The target is a DUF4325 domain-containing protein from Eubacteriales.

Target sequence: MHDVKVYLEFDKMITSLAGNRLGREVYKKQIADKMTDKGVLAILPEYIEDIASSFYEGIFAELKEKYGTERAHELLSIYTNNEYINNKMNDIRETYGV

Starting nanobody, numbered sequentially along its chain: QVQLVESGGGSVQAGGSLRLSCVASGDTFSVKVYGWFRQAPGKEREGVAALHLRLGKAYYADSVKGRFTVSLDNAKNTVYLQMNSLKPEDTALYYCAALLKNSNPSDDYLDSLYWGQGTQVTVSA

Structure prediction before any mutation:
Amino acid sequence: MHDVKVYLEFDKMITSLAGNRLGREVYKKQIADKMTDKGVLAILPEYIEDIASSFYEGIFAELKEKYGTERAHELLSIYTNNEYINNKMNDIRETYGV
Amino acid sequence: QVQLVESGGGSVQAGGSLRLSCVASGDTFSVKVYGWFRQAPGKEREGVAALHLRLGKAYYADSVKGRFTVSLDNAKNTVYLQMNSLKPEDTALYYCAALLKNSNPSDDYLDSLYWGQGTQVTVSA
């Protein structure tokens, strides 16, 4: 489905992803230039243990502004083996109807 | 609350080695990650190495990978940074840092860290 994988990088001290500004910055600096009409699979480093809704909102924000909510979530997927994070992302999507 | 005191900095020729030490005291049971940062003159502070205690894994900046090793001596509450094959580009003020389990995330995560006062490393050509 997605033709491009992006291995996201953060400062190695970070274990929790929070903040709309950080989310927007990550998209702009690490994802935007690699985005295609088939989309990007963004892979979280294993040292990330938590994700807040504000970060999730931020990383999708530019895509949602350009393409709308449904298309944005088709174009960008976030991969992690961490089931706690997967459950939080599912809860966030349900809150926003995606 | 954690206090961090670095030592072991100094001057060395390119290709040489140094070992930095960081003694932690206070609420060390709450530490989640120990890390090393560095700041060269006129540059932003950058992360060099991090030791994630729960995972038992260390992570490194690409520029030091294979040359630097971070480790912890639990009995002494001392974090080490072994620096091998040093280059002039490694010249910087090196800081020890700690992230505690109860730290709240923020937009500027550096404000969430506890910091040492730094130790100077100078690598001459």
């Amino acid at each position: 489905m997605h033709d491009v994988k992006v291995y996201l990088e953060f400062d190695k001290m970070i274990t929790s992803l929070a903040g709309n500004r950080l989310g927007r910055e990550v998209y702009k600096k690490q994802i935007a230039d690699k985005m295609t009409d088939k989309g990007v699979l963004a892979i979280l480093p294993e040292y990330i243990e938590d994700i807040a809704s504000s970060f999730y909102e931020g990383i999708f924000a530019e895509l949602k502004e350009k393409y709308g909510t449904e298309r944005a979530h088709e174009l960008l997927s976030i991969y992690t083996n961490n089931e706690y994070i997967n459950n939080k992302m599912n809860d966030i999507r349900e809150t926003y109807g995606v | 609350q954690v206090q961090l005191v670095e030592s072991g900095g100094g001057s060395v020729q390119a290709g040489g080695s140094l070992r930095l030490s960081c003694v932690a005291s206070g609420d060390t049971f709450s530490v989640k990650v120990y890390g090393w940062f560095r700041q060269a003159p006129g540059k932003e502070r950058e992360g060099v190495a991090a030791l994630h205690l729960r995972l038992g894994k260390a992570y490194y900046a690409d520029s030091v990978k294979g040359r630097f090793t971070v480790s912890l001596d639990n009995a002494k509450n001392t974090v080490y940074l072994q620096m091998n094959s040093l280059k002039p580009e490694d010249t910087a003020l090196y800081y020890c840092a700690a992230l505690l389990k109860n730290s709240n995330p923020s937009d500027d995560y550096l404000d969430s860290l506890y910091w040492g006062q730094g130790t100077q490393v100078t690598v001459s050509a």

Nothing here was measured: all structures and effects on binding are computed.

The first trial, p.Lys57Glu, replaces a CDR2 lysine that forms a salt bridge with the target's Glu46. Relative to the starting design, the mutation is predicted to weaken the interaction. No reliable pose emerges, probably because an attractive charge pair becomes a repulsive one. Lys57 stays.

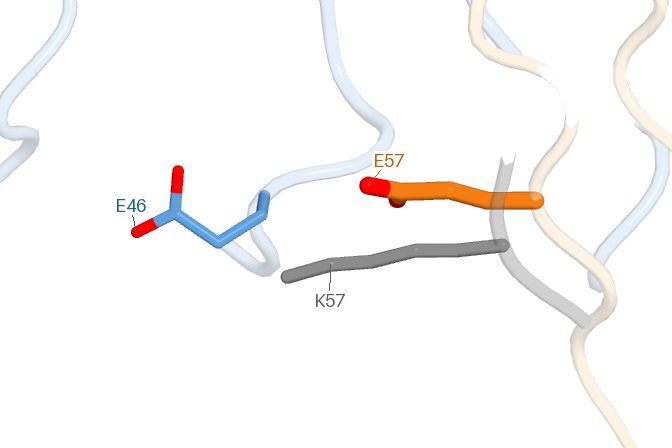
p.Lys57Glu beside the target's Glu46, with the old side chain gray, the new one orange and target residues blue. Dashes in these pictures mark polar contacts in a single prediction; a bond that most other predictions lack is treated as absent in the text.

In p.Ala50Gln, the CDR2 residue replaced rests against the target's Lys12 and Met13. In the model, this variant seems to bind more strongly than the running best. Gln50 packs against Met13 and Thr15 and hydrogen-bonds to the Met13 backbone, an anchor that alanine's methyl group cannot offer and a plausible source of the gain. The pose shifts, and the binder's Lys32 trades its Thr15 contacts and Glu49 salt bridge for a hydrogen bond to the Glu49 backbone. Gln50 is carried forward.

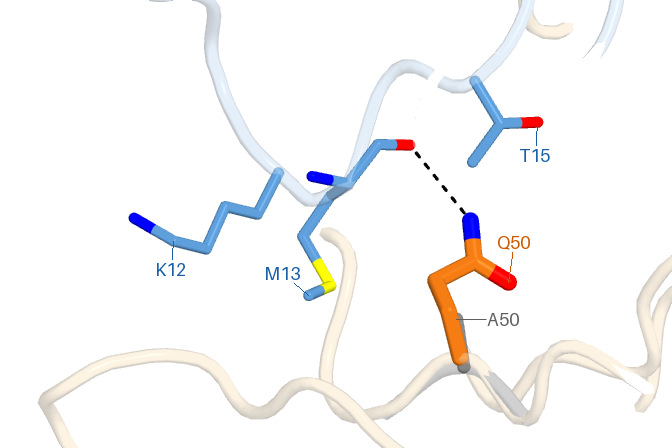
p.Ala50Gln with the target's Lys12, Met13 and Thr15.

The pair p.Leu99Arg/p.Pro105Ser alters CDR3, where Leu99 grazes the target's Thr15, Ser16 and Glu49, and Pro105 lies against its Ser16, Asp50, Ile51 and Ala52. As a variant of the running best, it is predicted to be a far weaker binder and is discarded. The model cannot place it with confidence. Arginine may be hard to accommodate, or the loop may miss proline's rigidity and packing.

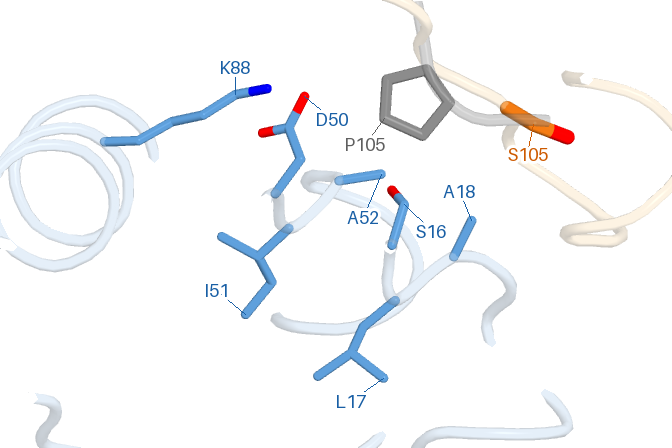
p.Pro105Ser among target residues including Ser16, Asp50, Ile51 and Ala52.

Next, p.Phe29Asp/p.Ser106Thr changes a CDR1 phenylalanine with no lasting target contact and a CDR3 serine that brushes the target's Ala18. The modelled complex is likely tighter than with the running best. Asp29 also makes no lasting contact, while the Thr106 backbone hydrogen-bonds to the target's Ser54. A branched side chain may help shape the loop, but neither mutation is tested alone. Both are kept.

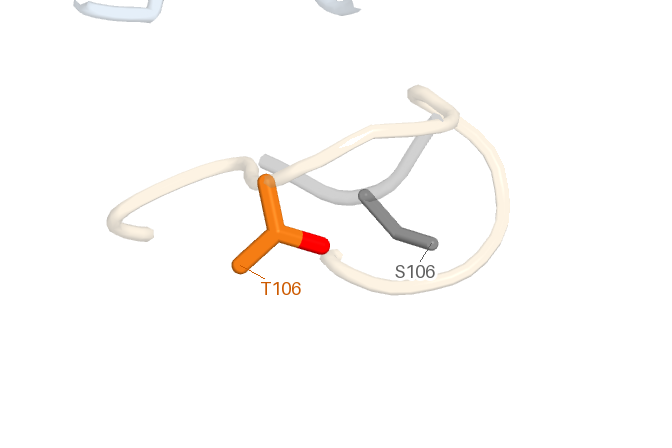
p.Ser106Thr, with no target residue near enough to draw.

The trial p.Leu99Asp/p.Thr106Ser replaces the leucine bordering the target's Thr15, Ser16 and Glu49, and reverts the threonine whose backbone bonds to Ser54. For the binder in this complex, the change is predicted to reduce affinity sharply, and it is dropped. No dependable pose is found. Aspartate would bring a negative charge near Glu49, although the reversion may also contribute.

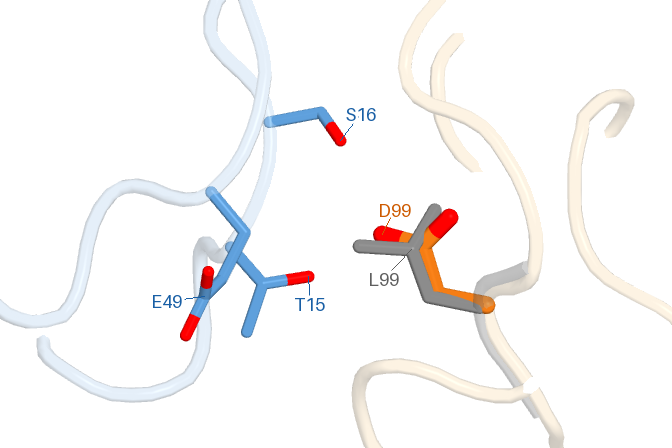
p.Leu99Asp overlaid near the target's Thr15, Ser16 and Glu49.

In p.Leu99Asp/p.Asp107Thr, the same leucine mutation accompanies replacement of a CDR3 aspartate that skims the target's Ala18 and Gly19. Relative to the running best, the computed interaction is much weaker, so neither is kept. The pose is again uncertain. Asp99 is common to this trial and the previous one, making it the likelier cause, though it is never isolated.

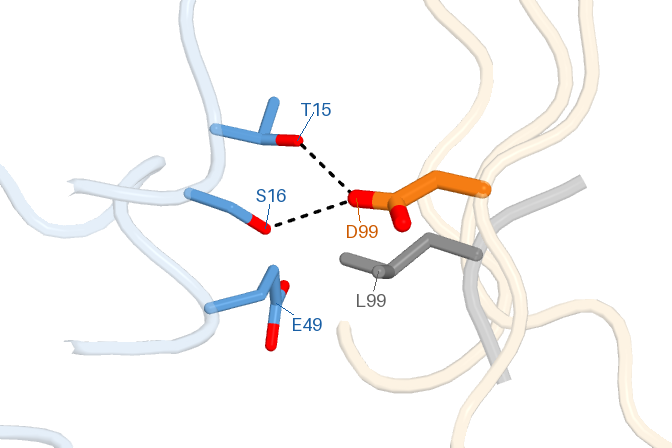
p.Leu99Asp with the target's Thr15, Ser16 and Glu49.

The mutation p.Asp108Asn removes the charge from a CDR3 residue that only just reaches the target's Ala18. The variant seems, by prediction, to bind less strongly than the running best and is set aside. Asn108 has no stable target contact, and the pose shifts: the binder's Lys32 returns to its original bonds, while its Val33 leaves Thr15 and Glu49 for Met13. So faint a contact hardly explains the loss; the aspartate may instead support the loop's shape.

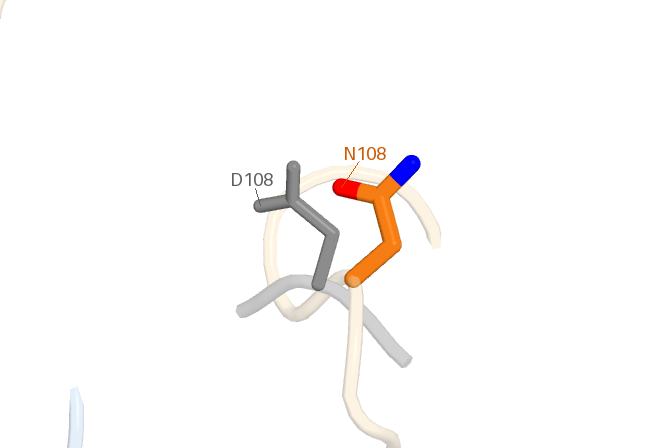
p.Asp108Asn, with no target residue close enough to show.

With p.Leu99Ile/p.Thr106Val, both replacements are branched and nonpolar. Leu99 lightly touches the target's Thr15, Ser16 and Glu49, and the Thr106 backbone bonds to its Ser54. As a variant of the running best, this is an expected weaker binder, and it is not retained. Ile99 packs against Met13, Val106 loses the Ser54 bond, and the binder's Val33 again moves toward Met13 as the pose shifts. Either leucine's shape or threonine's hydroxyl may help seat CDR3.

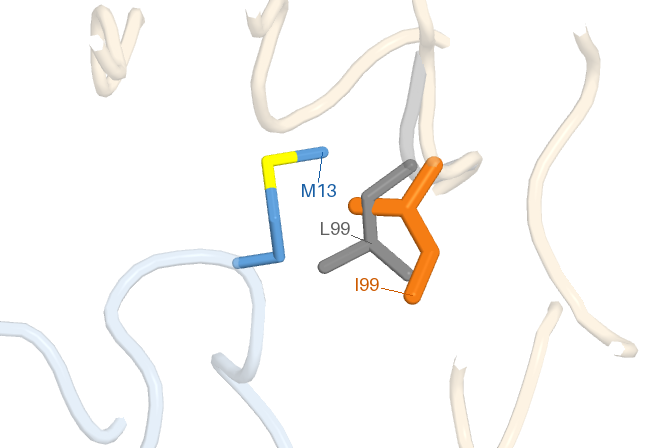
p.Leu99Ile with the target's Met13.

In CDR2, p.Leu55Phe/p.Tyr59Leu replaces a leucine lying against the target's Glu46 and a tyrosine that packs on its Lys12 and Tyr47 and hydrogen-bonds to Glu46. The predicted complex is likely much looser than with the running best, which stands. No convincing pose results. Phenylalanine may crowd Glu46, or leucine may fit poorly against Lys12 and Tyr47; the trial cannot separate these possibilities.

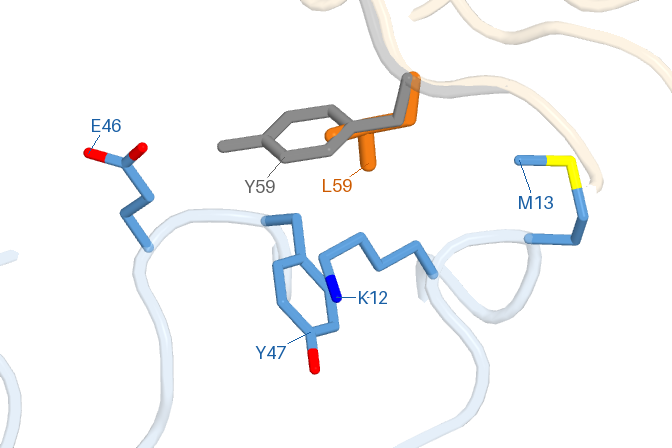
p.Tyr59Leu overlaid near the target's Lys12, Met13, Glu46 and Tyr47.

The pair p.Tyr59Met/p.Asp107Glu changes that same tyrosine, along with the aspartate at the edge of the target's Ala18 and Gly19. For the modelled complex, this is an affinity-enhancing change. Met59 keeps the packing on Lys12 and Tyr47 without the Glu46 hydrogen bond, which therefore appears dispensable, and Glu107 remains peripheral. Flexible methionine may adapt well to those side chains, but the credit cannot be divided. Both mutations join the running best.

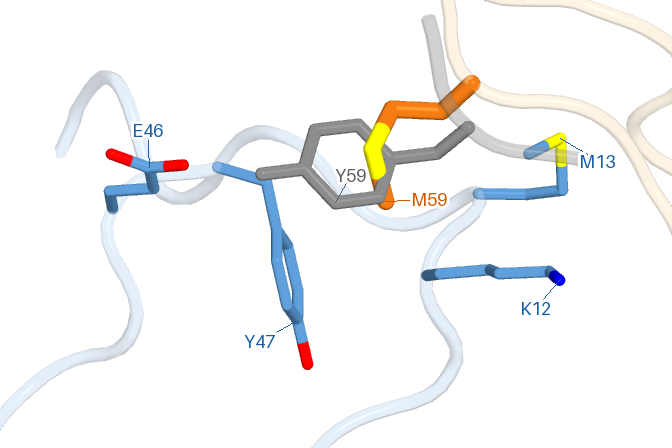
p.Tyr59Met with the target's Lys12, Met13, Glu46 and Tyr47.

The trial p.Asn104Asp/p.Tyr109Gly concerns CDR3. Asn104 rests on the target's Ala52 and hydrogen-bonds to the side chain and backbone of Ser53, while Tyr109 bonds to the Met13 backbone and lies against Ile14 and Ser16. Relative to the running best, the pair is predicted to weaken the interaction greatly and is rejected. Neither new residue holds a contact, and the pose shifts. Aspartate lacks asparagine's hydrogen-bond donor and glycine has no ring, so either could loosen the loop.

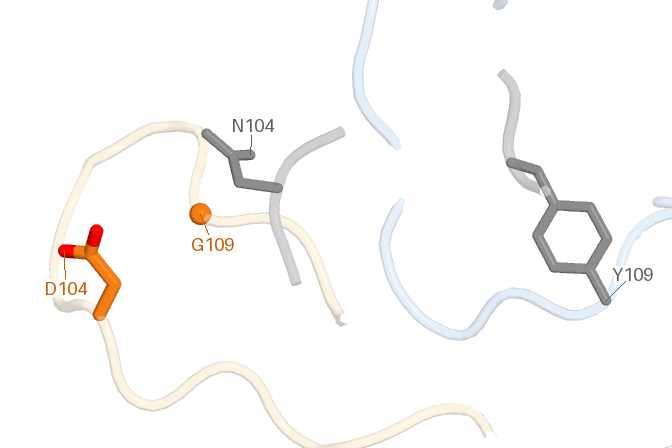
p.Asn104Asp/p.Tyr109Gly, with no target residue within drawing range.

Taken alone, p.Met59Trp enlarges the residue lying against the target's Lys12 and Tyr47. It seems from the model that this variant binds far less strongly than the running best. The binder adopts a different pose, with Trp59 against the target's Asp11. The rigid indole is probably too bulky for a site that accepts tyrosine or methionine. Met59 remains.

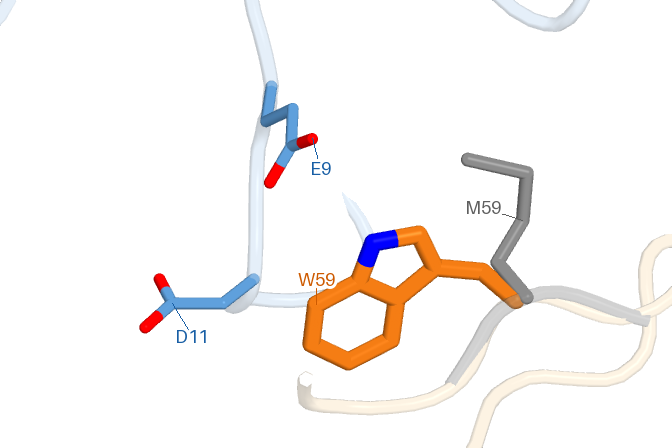
p.Met59Trp with the target's Glu9 and Asp11.

The mutation p.Leu55Ser puts a small polar residue in place of the leucine against the target's Glu46. As a variant of the running best, it is computed to be a much weaker binder, so Leu55 stays. No trustworthy pose is obtained. Together with the earlier phenylalanine variant, this suggests that leucine's size and shape suit the aliphatic part of Glu46, though only serine is tested alone.

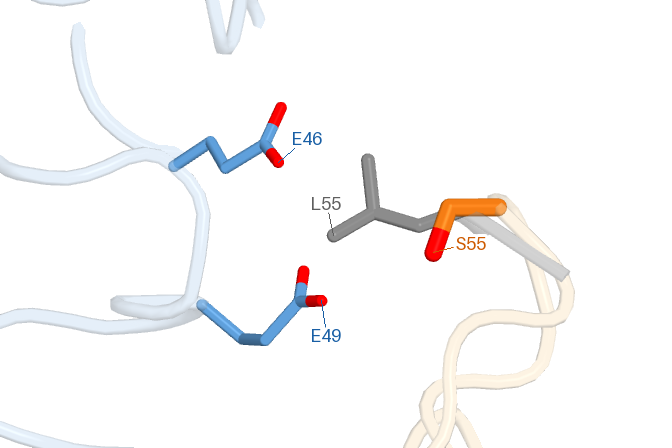
p.Leu55Ser overlaid near the target's Glu46 and Glu49.

In p.Lys101Ser, the CDR3 lysine replaced makes glancing contact with the target's Tyr84. The predicted complex is likely no tighter or looser than with the running best. Ser101 packs against Tyr84, while the binder's Lys32 loses its contacts with Glu49. These changes may offset each other, and the lysine's charge seems inessential. The mutation is not adopted.

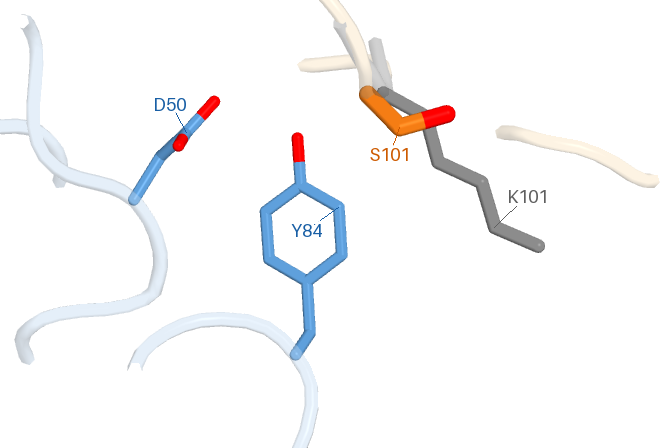
p.Lys101Ser with the target's Asp50 and Tyr84.

In CDR1, p.Lys32Leu replaces a lysine that hydrogen-bonds to the target's Glu49 backbone and packs against Glu49 and Tyr84. For the binder in this complex, the change is predicted to enhance affinity. Leu32 gives up the hydrogen bond but keeps the packing. Since the lysine forms no salt bridge in this pose, leucine plausibly covers the same surface without the cost of partly burying a charge. It is carried forward.

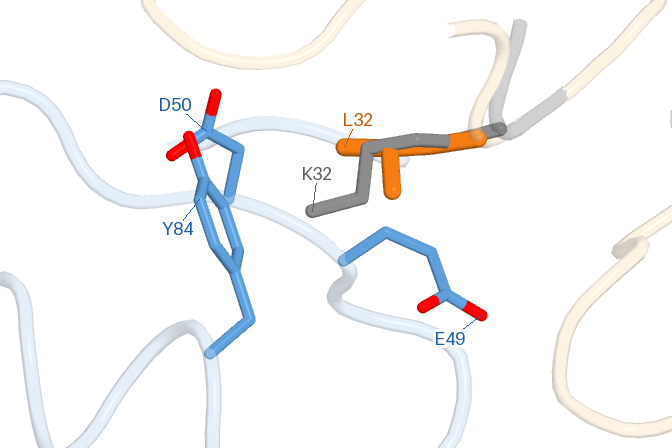
p.Lys32Leu with the target's Glu49, Asp50 and Tyr84.

The pair p.His52Lys/p.Ser112Gly replaces a CDR2 histidine that nestles among the target's Thr15, Tyr47 and Glu49 and hydrogen-bonds to Glu49, plus a CDR3 serine without stable target contact. Relative to the running best, the expected interaction is far weaker, and both are discarded. The model settles on no reliable pose. Despite its complementary charge, lysine may not reproduce the ring's fit, although glycine could also unsettle CDR3.

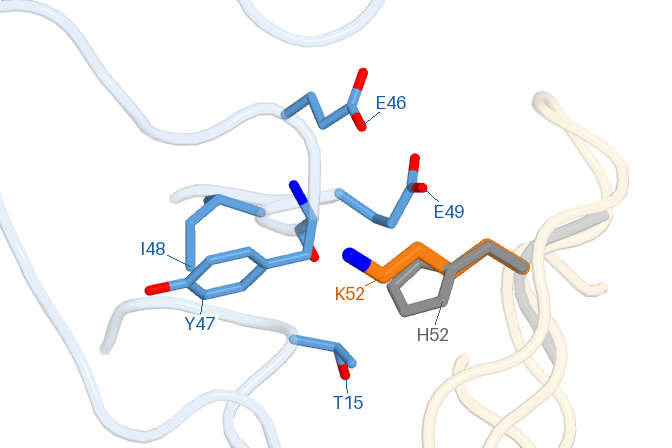
p.His52Lys overlaid near target residues including Thr15, Tyr47 and Glu49.

The best design overall carries p.Phe29Asp/p.Lys32Leu/p.Ala50Gln/p.Tyr59Met/p.Ser106Thr/p.Asp107Glu. It is predicted to bind far more strongly than the starting nanobody, with a confidently modelled interface.

Final sequence: QVQLVESGGGSVQAGGSLRLSCVASGDTDSVLVYGWFRQAPGKEREGVAQLHLRLGKAMYADSVKGRFTVSLDNAKNTVYLQMNSLKPEDTALYYCAALLKNSNPTEDYLDSLYWGQGTQVTVSA

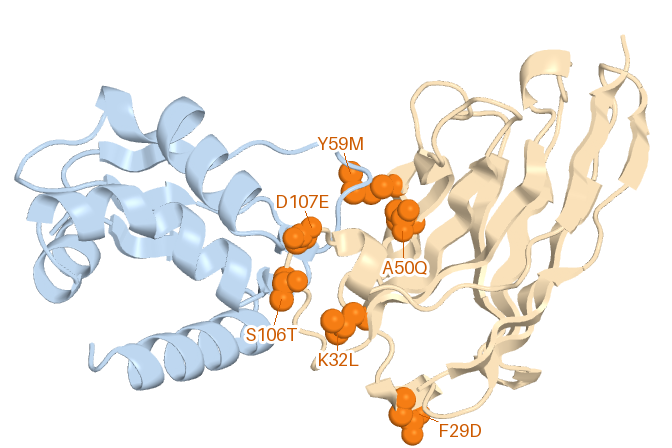
The final complex, with the target pale blue, the binder pale orange and side chains that differ from the start as orange spheres.

Against this target, the predictions favor a binder whose CDR2 grips the loops spanning Lys12 to Thr15 and Glu46 to Glu49. On the binder, that means glutamine at position 50 against Met13 and Thr15, leucine at 55 and a positive charge at 57 against Glu46, and methionine at 59 over Lys12 and Tyr47. His52 and Arg54 supply polar bonds to Glu49, although neither is tested alone. In CDR1, position 32 does better with nonpolar leucine than with lysine against Glu49 and Tyr84.

In CDR3, the favored design keeps Leu99 against the target's Thr15 and Ser16, the Asn104 amide at Ser53, Pro105 over Ala18 and Ala52, and the Tyr109 ring along Met13 to Ser16, though the evidence for each comes from paired mutations. The predictions argue against a negative charge at binder position 57, serine at 55, tryptophan at 59 and, less certainly, either charge at 99. They also caution against neutralizing Asp108, which appears to matter despite scarcely reaching the target.